The surface covered by this minibinder was a patch made largely of loops, with exposed aromatic and methionine side chains set among polar groups. It belonged to a Bacillaceae protein involved in ribonucleotide reduction. All structures and binding effects described here were computed, and none was measured in a laboratory.

Target sequence: MSSGNTIVYYSMTGNTKAFAERFKAEGYEVVSVEHAEPSEPFTLFTPTYNFGEVPQPVREFLDKYEGLLTGVVAFGNRNWGAKFAQAGDLIAEVCEVPLLRKVEMRGTDEDYEYVKERINWQK

Starting binder: NENEFEEFLRIFRRIFERGEIDDEDIAQALIFFFSILGRSDAGEPAVRSYLALSAEEKRRFRRAFLELMELYRRRNQ

Here is the predicted structure of the unmutated complex.
Amino acid sequence: MSSGNTIVYYSMTGNTKAFAERFKAEGYEVVSVEHAEPSEPFTLFTPTYNFGEVPQPVREFLDKYEGLLTGVVAFGNRNWGAKFAQAGDLIAEVCEVPLLRKVEMRGTDEDYEYVKERINWQK
Amino acid sequence: NENEFEEFLRIFRRIFERGEIDDEDIAQALIFFFSILGRSDAGEPAVRSYLALSAEEKRRFRRAFLELMELYRRRNQ
């Protein structure tokens, strides 16, 4: 299934949102899990909370829409060691989609270019 | 989950002592601690309240929050 042109994100502190919104300039539809009702394939951007877990709003969203999920980009802070961005690993395993990249905080330009290339490959 | 709380607190304490504590770290800690308290419903509201604080209020909260978790650990050993 191709990735489509939609990015759905969850963001608590603004880091994930800031990274995701950069993709609007490339023509992507960027929308929060709180408002998203996707009808085409999408990429998910999510942080990790609760000591290595998938955030509850993301779990609830995926309960409804995982059939359209094509990949995940995971966010966190490396100070948390093995728990860093673990939500991405869990989602990739359970939903059988690629984990495209683990991004620290707001990410770097290198992170952005890497993710952009990977999402475009899936189209 | 006493071992998981001990591991969490060790990591959080280390981040705090290094002066590297960030809003993201506080959000992580609040979500986890309320889960430990059996009040997972309160985690996200607590984060949003914290994020609305001034820089000075955030600094005071961070110190108080670490002290609170250390107290919880001692009373629940």

At the start, the binder's first helix lay against target F51, N79 and W80. Its second helix crossed target Y49 and N50 and formed hydrogen bonds to target T13, N77 and W80, among others, while its third reached target Y10, M12 and T13. Every substitution below was made in the binder, and each mutant was compared with its parent, the best design up to that point.

## Mutant 1: F8I and E44F

F8I with E44F was expected to weaken binding. Binder F44 gave up glutamate's hydrogen bond to target Y10 for nonpolar contact with target Y10, M12, P55 and P57. The smaller binder I8 still met target F51 and W80, but its neighbors E7 and I11 lost target F51, and binder F12 lost target W80. A loosened first helix may have outweighed the new contacts. The starting design remained the parent.

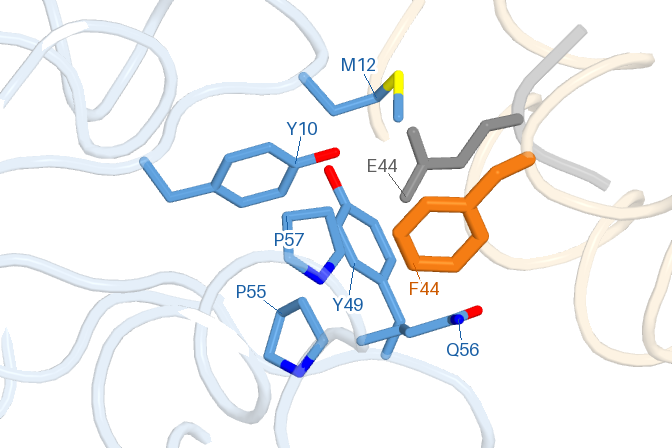
E44F is shown near target Y10, M12, P55 and P57, with the old side chain gray, the new one orange and target residues blue. The close-ups each come from a single predicted structure, whose polar contacts are dashed; the text follows the consensus of the predictions, so the two can differ.

## Mutant 2: E24K and Q28T

For E24K with Q28T, the model expected binding to fall sharply. Binder E24 had hydrogen-bonded to target T13 and Y49, and binder Q28 to the backbone of target N50. The mutant could not be placed reliably on the target, so its contacts were unknown. Lysine cannot accept hydrogen bonds as a carboxylate does, a plausible cause, though the shorter threonine may also have contributed. Neither was kept.

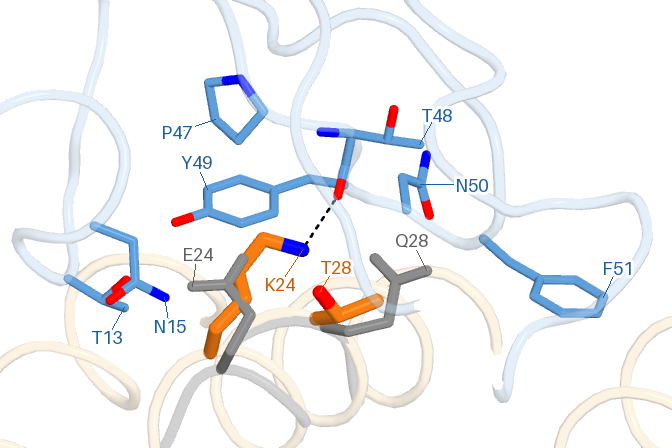
E24K and Q28T are shown with target T13, N15, Y49 and N50.

## Mutant 3: R14I and E24F

With R14I and E24F, predicted association was on par with the parent, which stayed in place. Binder F24 lost the hydrogen bonds to target T13 and Y49 but rested against target Y49, G76, N77 and M105. That broad contact, with new polar links elsewhere, may have compensated. Binder R14 had only grazed target N79, and I14 made no lasting contact.

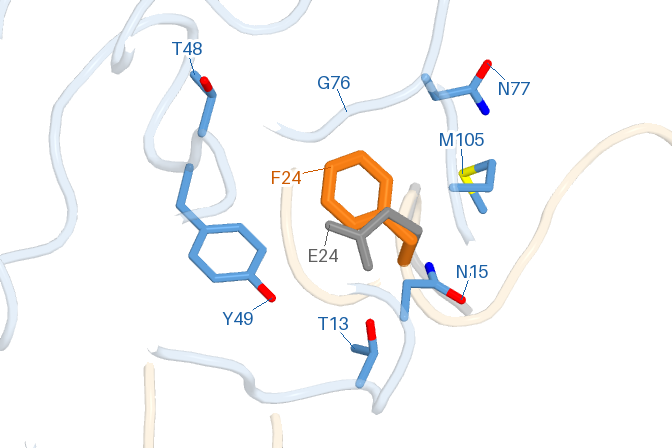
E24F is shown among target Y49, G76, N77 and M105.

## Mutant 4: E4D and E7Q

E4D with E7Q was expected to leave binding essentially as it was. Both binder positions touched target F51 before and after, suggesting that this ring tolerated modest changes in the length and charge of its polar neighbors. The parent was retained.

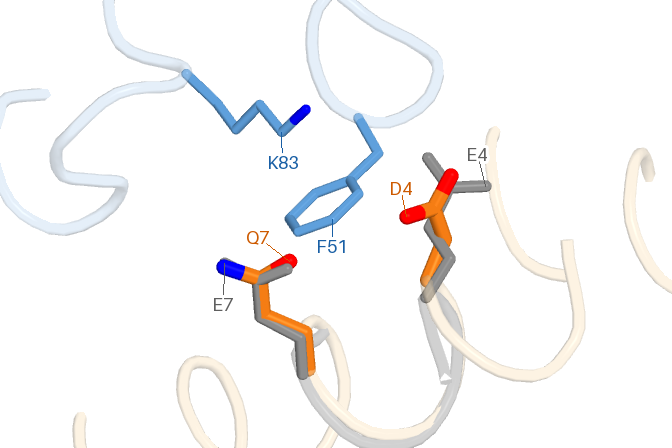
E4D and E7Q are shown beside target F51 and K83.

## Mutant 5: I15M and E24D

For I15M with E24D, the model expected binding to rise greatly. Binder M15 covered target N79 and W80, as isoleucine had. Binder D24 kept the hydrogen bonds to target T13 and Y49, left target M105 and added a bond to target N15. Nearby, binder D22 also bonded to target N15, and binder E20 to target N77 and N79. The shorter acid probably let this region settle closer, although methionine's share could not be separated. This mutant became the parent.

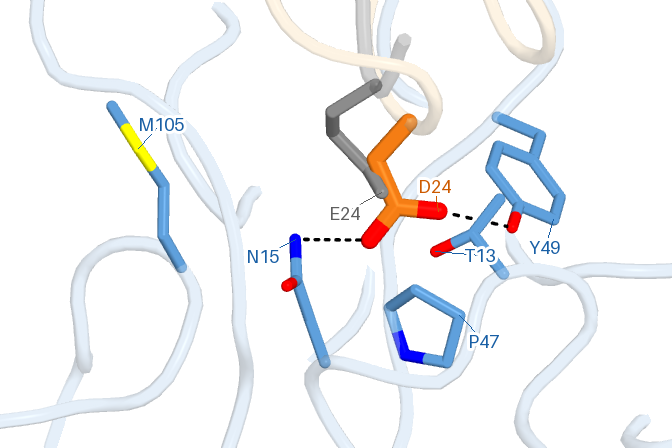
E24D is shown with target T13, N15, Y49 and M105.

## Mutant 6: A27M and L51M

With A27M and L51M, predicted association was strongly disfavored relative to the parent. Binder A27 had touched only target Y49, whereas M27 also reached target M12 and T13. Binder position 51 stayed against target T13. However, binder D24 lost both its hydrogen bond and its packing with target Y49, suggesting that the added bulk at 27 disturbed a close fit. Both substitutions were dropped.

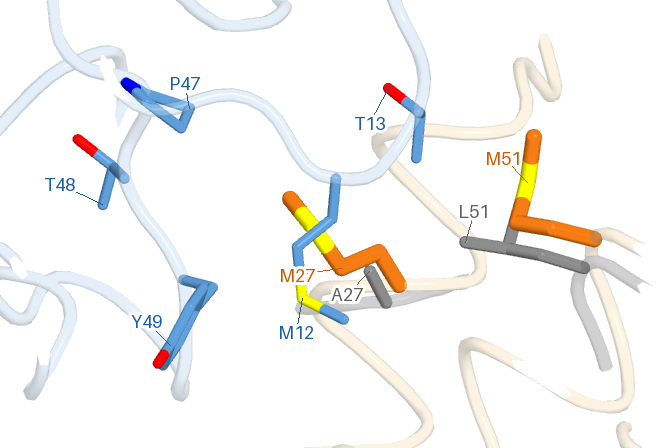
A27M and L51M are shown near target M12, T13 and Y49.

## Mutant 7: F32Y and L71E

F32Y with L71E was expected to improve binding, and both were carried forward. Binder Y32 kept its ring against target N50 and F51, and binder Q28 gained contact with target T48. Position 71, in the binder's fourth helix, stayed clear of the target. Both substitutions added polarity, which may have suited solvent-exposed sites, but the contacts did not clearly explain the gain.

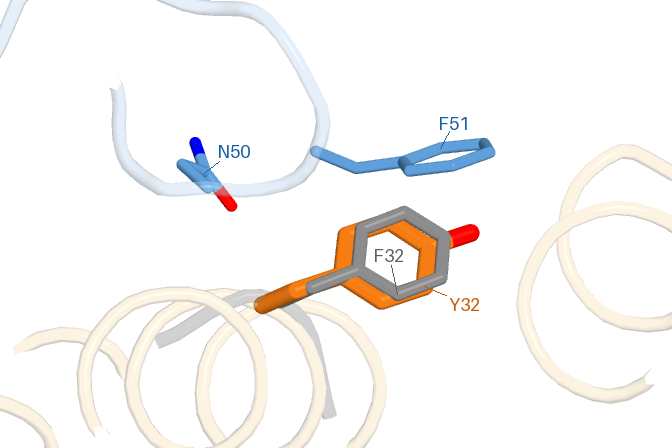
F32Y is shown beside target N50 and F51.

## Mutant 8: E20Y and V47S

For E20Y with V47S, the model expected binding to hold. In the loop after the binder's first helix, Y20 kept a backbone hydrogen bond to target N77. It exchanged the bond to target N79 for one to target E104 and lay against target M105, apparently an even trade. Binder S47 still touched target M12, as valine had, and binder L51 joined it. The parent was unchanged.

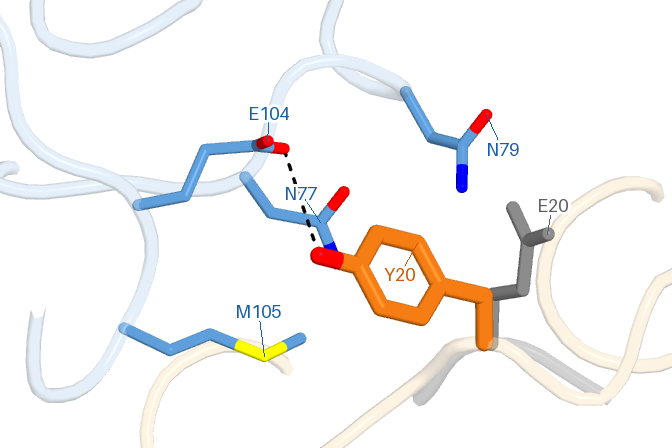
E20Y is shown with target N77, N79, E104 and M105.

## Mutant 9: D22E and Q28S

With D22E and Q28S, predicted association roughly matched the parent, so neither was adopted. Binder E22 stayed against target M105, but both it and binder D24 lost their bonds to target N15. Binder Q28 had bonded to the backbone of target T48, F51 and G52, whereas S28 bonded to that of target N50 and touched target Y49. A small hydroxyl-bearing side chain seemed sufficient to engage this loop.

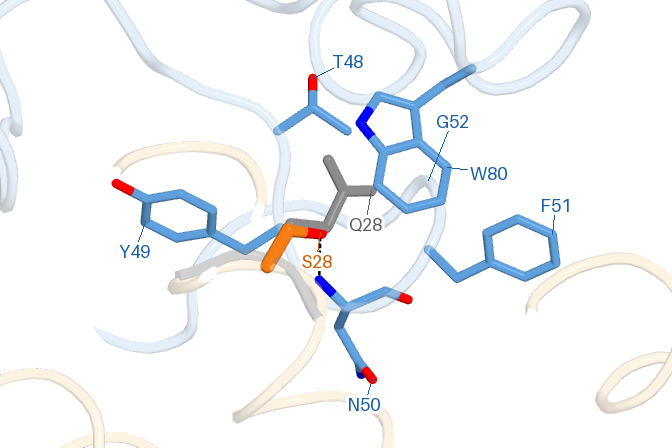
Q28S is shown against target T48, Y49, N50, F51, G52 and W80.

## Mutant 10: V47M and R48M

V47M with R48M was expected to weaken binding considerably. Binder M47 still met target M12, but binder M48 lost the contact that arginine had made there. Binder D24 also separated from target Y49. Extra length at 47 or the lost positive charge at 48 could have shifted the binder. The mutant was discarded.

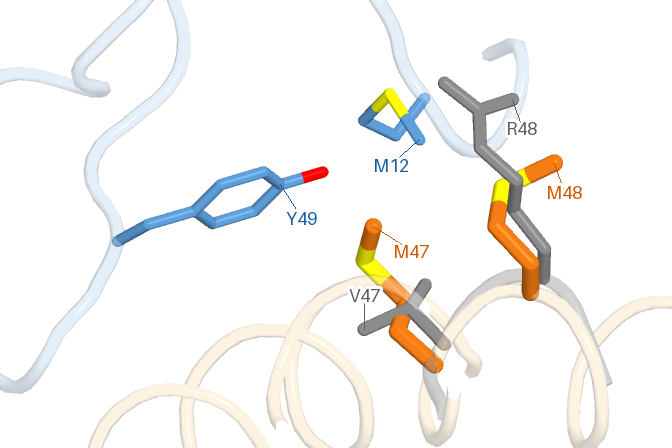
V47M and R48M are shown near target M12 and Y49.

## Mutant 11: D25T and E44Q

For D25T with E44Q, the model expected binding to fall steeply, and the parent stood. Binder D25 had hydrogen-bonded to target N77 and W80, whose amide and indole NH groups suit a carboxylate. Binder T25 merely touched target W80, and the preceding binder loop lost its bonds to target N77 and N15. Binder Q44 met target M12 as glutamate had, making D25T the likelier cause.

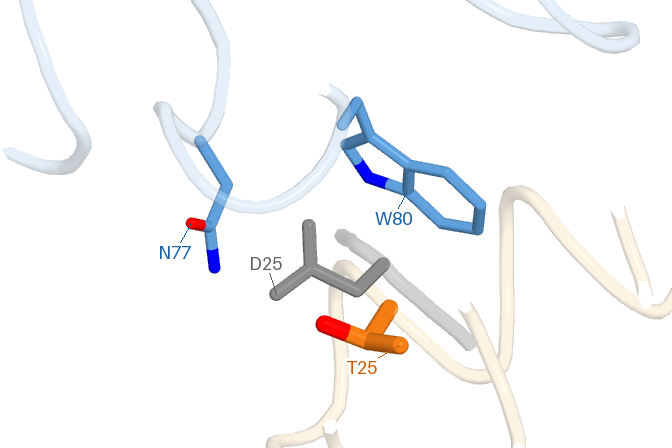
D25T is shown with target N77 and W80.

## Mutant 12: E44K and R59K

With E44K and R59K, predicted association was disfavored relative to the parent, and neither was kept. Binder K44 preserved contact with target M12, and binder position 59 remained off the interface. Binder D24 lost its bond to target N15, and binder Q28 lost contact with target T48 and N50. The charge reversal may have shifted the fit, but the contacts gave no direct explanation.

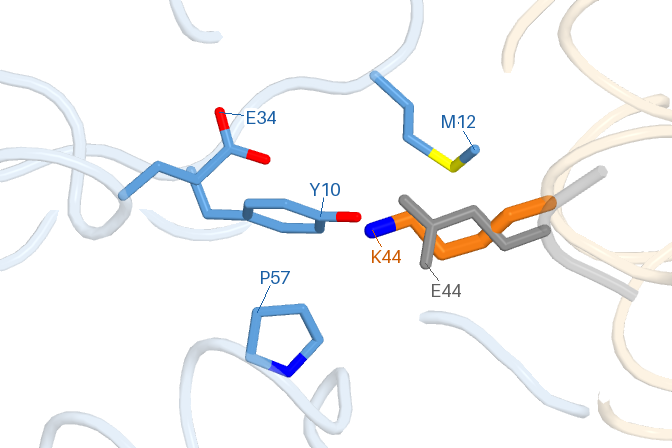
E44K is shown near target Y10, M12, E34 and P57.

## Mutant 13: D24L and R48A

D24L with R48A was expected to weaken binding severely. Leucine resembles aspartate in shape, but its side chain cannot hydrogen-bond. Binder L24 lost target T13, N15 and Y49 and touched only target G76, without the broad contact phenylalanine had found. Binder A48 also lost target M12, so both changes may have mattered. The parent was retained.

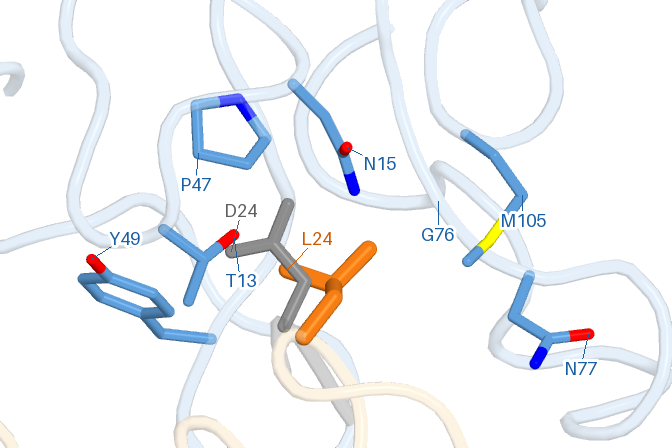
D24L is shown among target T13, N15, Y49 and G76.

## Mutant 14: E20D and I31Y

For E20D with I31Y, the model expected binding to drop far below the parent's. Binder D20 still reached target N77 and N79, through backbone hydrogen bonds. Binder I31 had fitted against target Y49 and N50, whereas Y31 met target Y49 and M12. Binder D24 and Q28 also lost packing along the target's Y49 loop, suggesting that the large ring crowded the second helix. Neither substitution went forward.

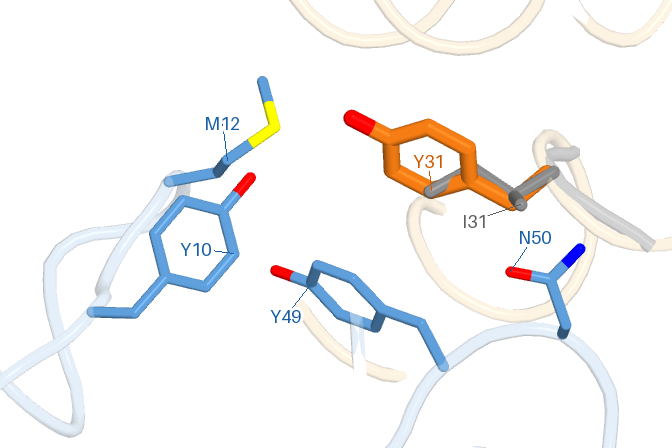
I31Y is shown with target Y10, M12, Y49 and N50.

## Mutant 15: D22T and S35K

With D22T and S35K, predicted association was less favorable than for the parent, which was kept. Binder S35 had only brushed target N50, and K35 formed a salt bridge with target E53. Binder T22 kept target M105, but the bonds to target N15 disappeared. Mutant 9 had tolerated that loss, so the missing acid at 22 or the new lysine may have carried a further cost.

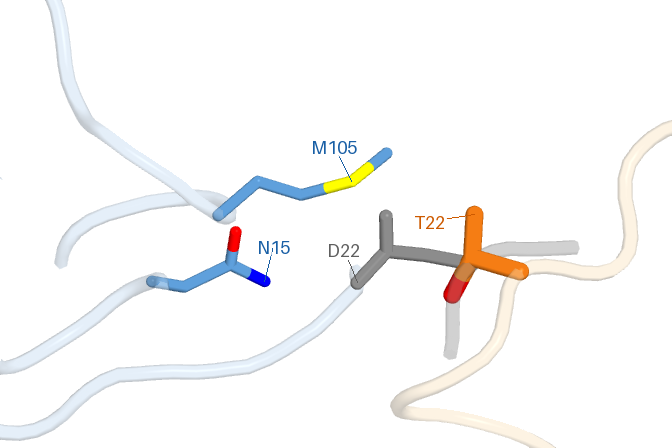
D22T is shown beside target N15 and M105.

## Mutant 16: E7D and V47I

E7D with V47I was expected to weaken binding. The shortened binder D7 scarcely reached target F51. Binder I47 still met target M12, but binder I31 lost target Y49, and binder Q28 lost some packing. As with methionine, enlarging position 47 may have nudged the second helix away. Both were left behind.

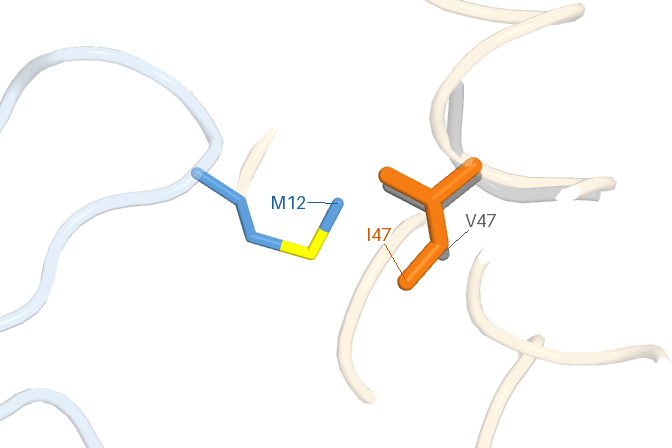
V47I is shown against target M12.

## Mutant 17: E20L and Q28S

For E20L with Q28S, the model expected binding to rise, and this mutant became the parent. Binder L20 lost glutamate's hydrogen bond to target N79 but still lay against that residue and kept its backbone bond to target N77. Binder S28 touched target Y49 and bonded to the backbone of target N50 and F51. Unlike in mutant 9, the bonds to target N15 survived, so serine's effect may have depended on its partner substitution.

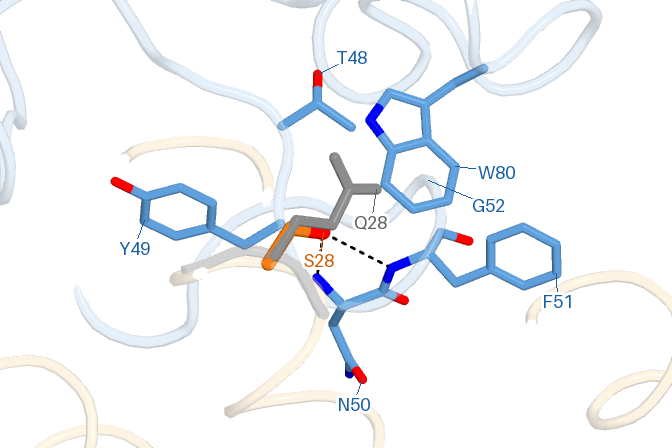
Q28S is shown with target Y49, N50, F51 and W80.

## Mutant 18: D22E and L68A

With D22E and L68A, predicted association was level with the parent, which remained. Binder E22 again kept target M105, while it and binder D24 lost their bonds to target N15. Binder S28 also lost its bond to target F51, and binder position 68 lay off the interface throughout. Either acid thus appeared acceptable at 22, and the bonds to target N15 were not indispensable.

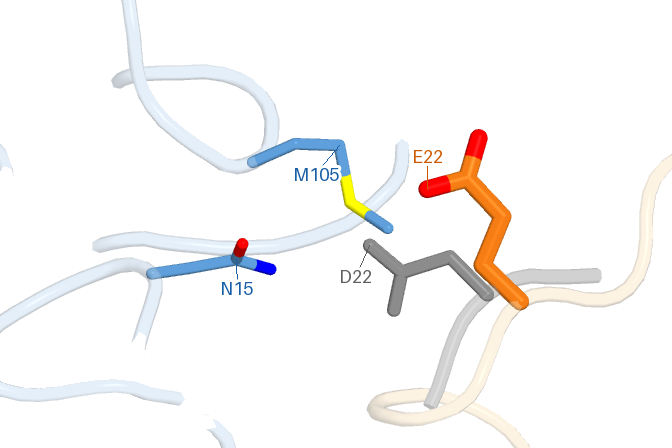
D22E is shown near target N15 and M105.

## Mutant 19: D24E and S28Q

D24E with S28Q, restoring two starting residues, was expected to weaken binding greatly. Binder E24 bonded to target T13 and Y49 but not N15, and binder Q28 bonded to the backbone of target F51 and G52. Binder L20, D22 and D23 lost links to target N77, N15 and T13, respectively. This largely reversed the gains in contact seen in mutant 5, suggesting that the longer acid held the binder loop away. The mutant was not kept.

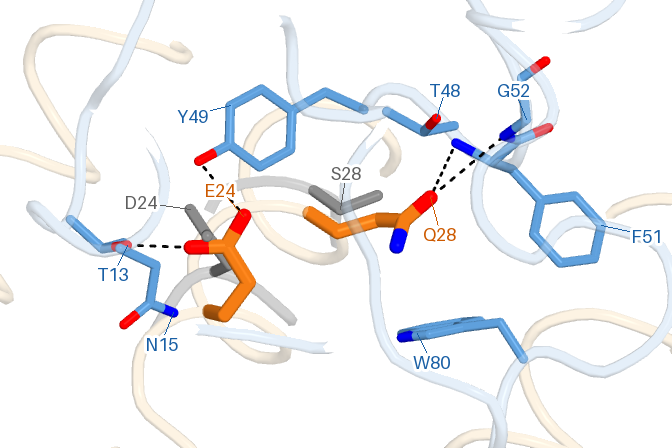
D24E and S28Q are shown with target T13, N15, Y49, F51 and G52.

## What the predictions favored

The best design was mutant 17, carrying I15M, E20L, E24D, Q28S, F32Y and L71E. Its modelled interface was confident, and its predicted binding was far better than at the start.

Final binder: NENEFEEFLRIFRRMFERGLIDDDDIASALIYFFSILGRSDAGEPAVRSYLALSAEEKRRFRRAFLELMEEYRRRNQ

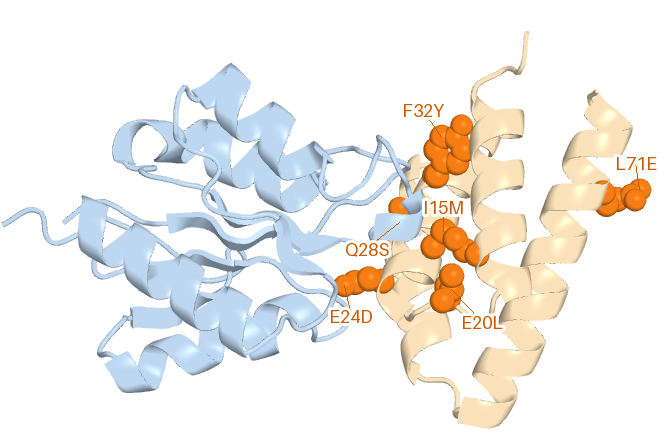
The whole final complex is shown with the target pale blue, the binder pale orange and side chains that differ from the start as orange spheres.

Because substitutions came in pairs, preferences at single positions remained inferences. The predictions favored short acids at the start of the binder's second helix: D24 for target T13, N15 and Y49, and D25 for target N77 and W80. Along the target's Y49 loop, they favored a small binder A27, a serine or glutamine at 28 for backbone hydrogen bonds, isoleucine at 31 and an aromatic ring at 32.

On the flanks, the favored designs covered target F51 and W80 with binder F8, I11, F12 and M15. They met target M12 with binder E44, V47, R48 and L51, and the arginine also formed a salt bridge with target E34. In the binder loop, position 20 accepted varied side chains while bonding to target N77 through its backbone, and position 22 accepted either acid.

The changes to avoid were those found in mutants with weaker predicted binding: extra bulk at binder positions 27, 31 or 47, lysine, leucine or a return to glutamate at 24, a smaller residue at 8, and replacement of D25, E44 or R48.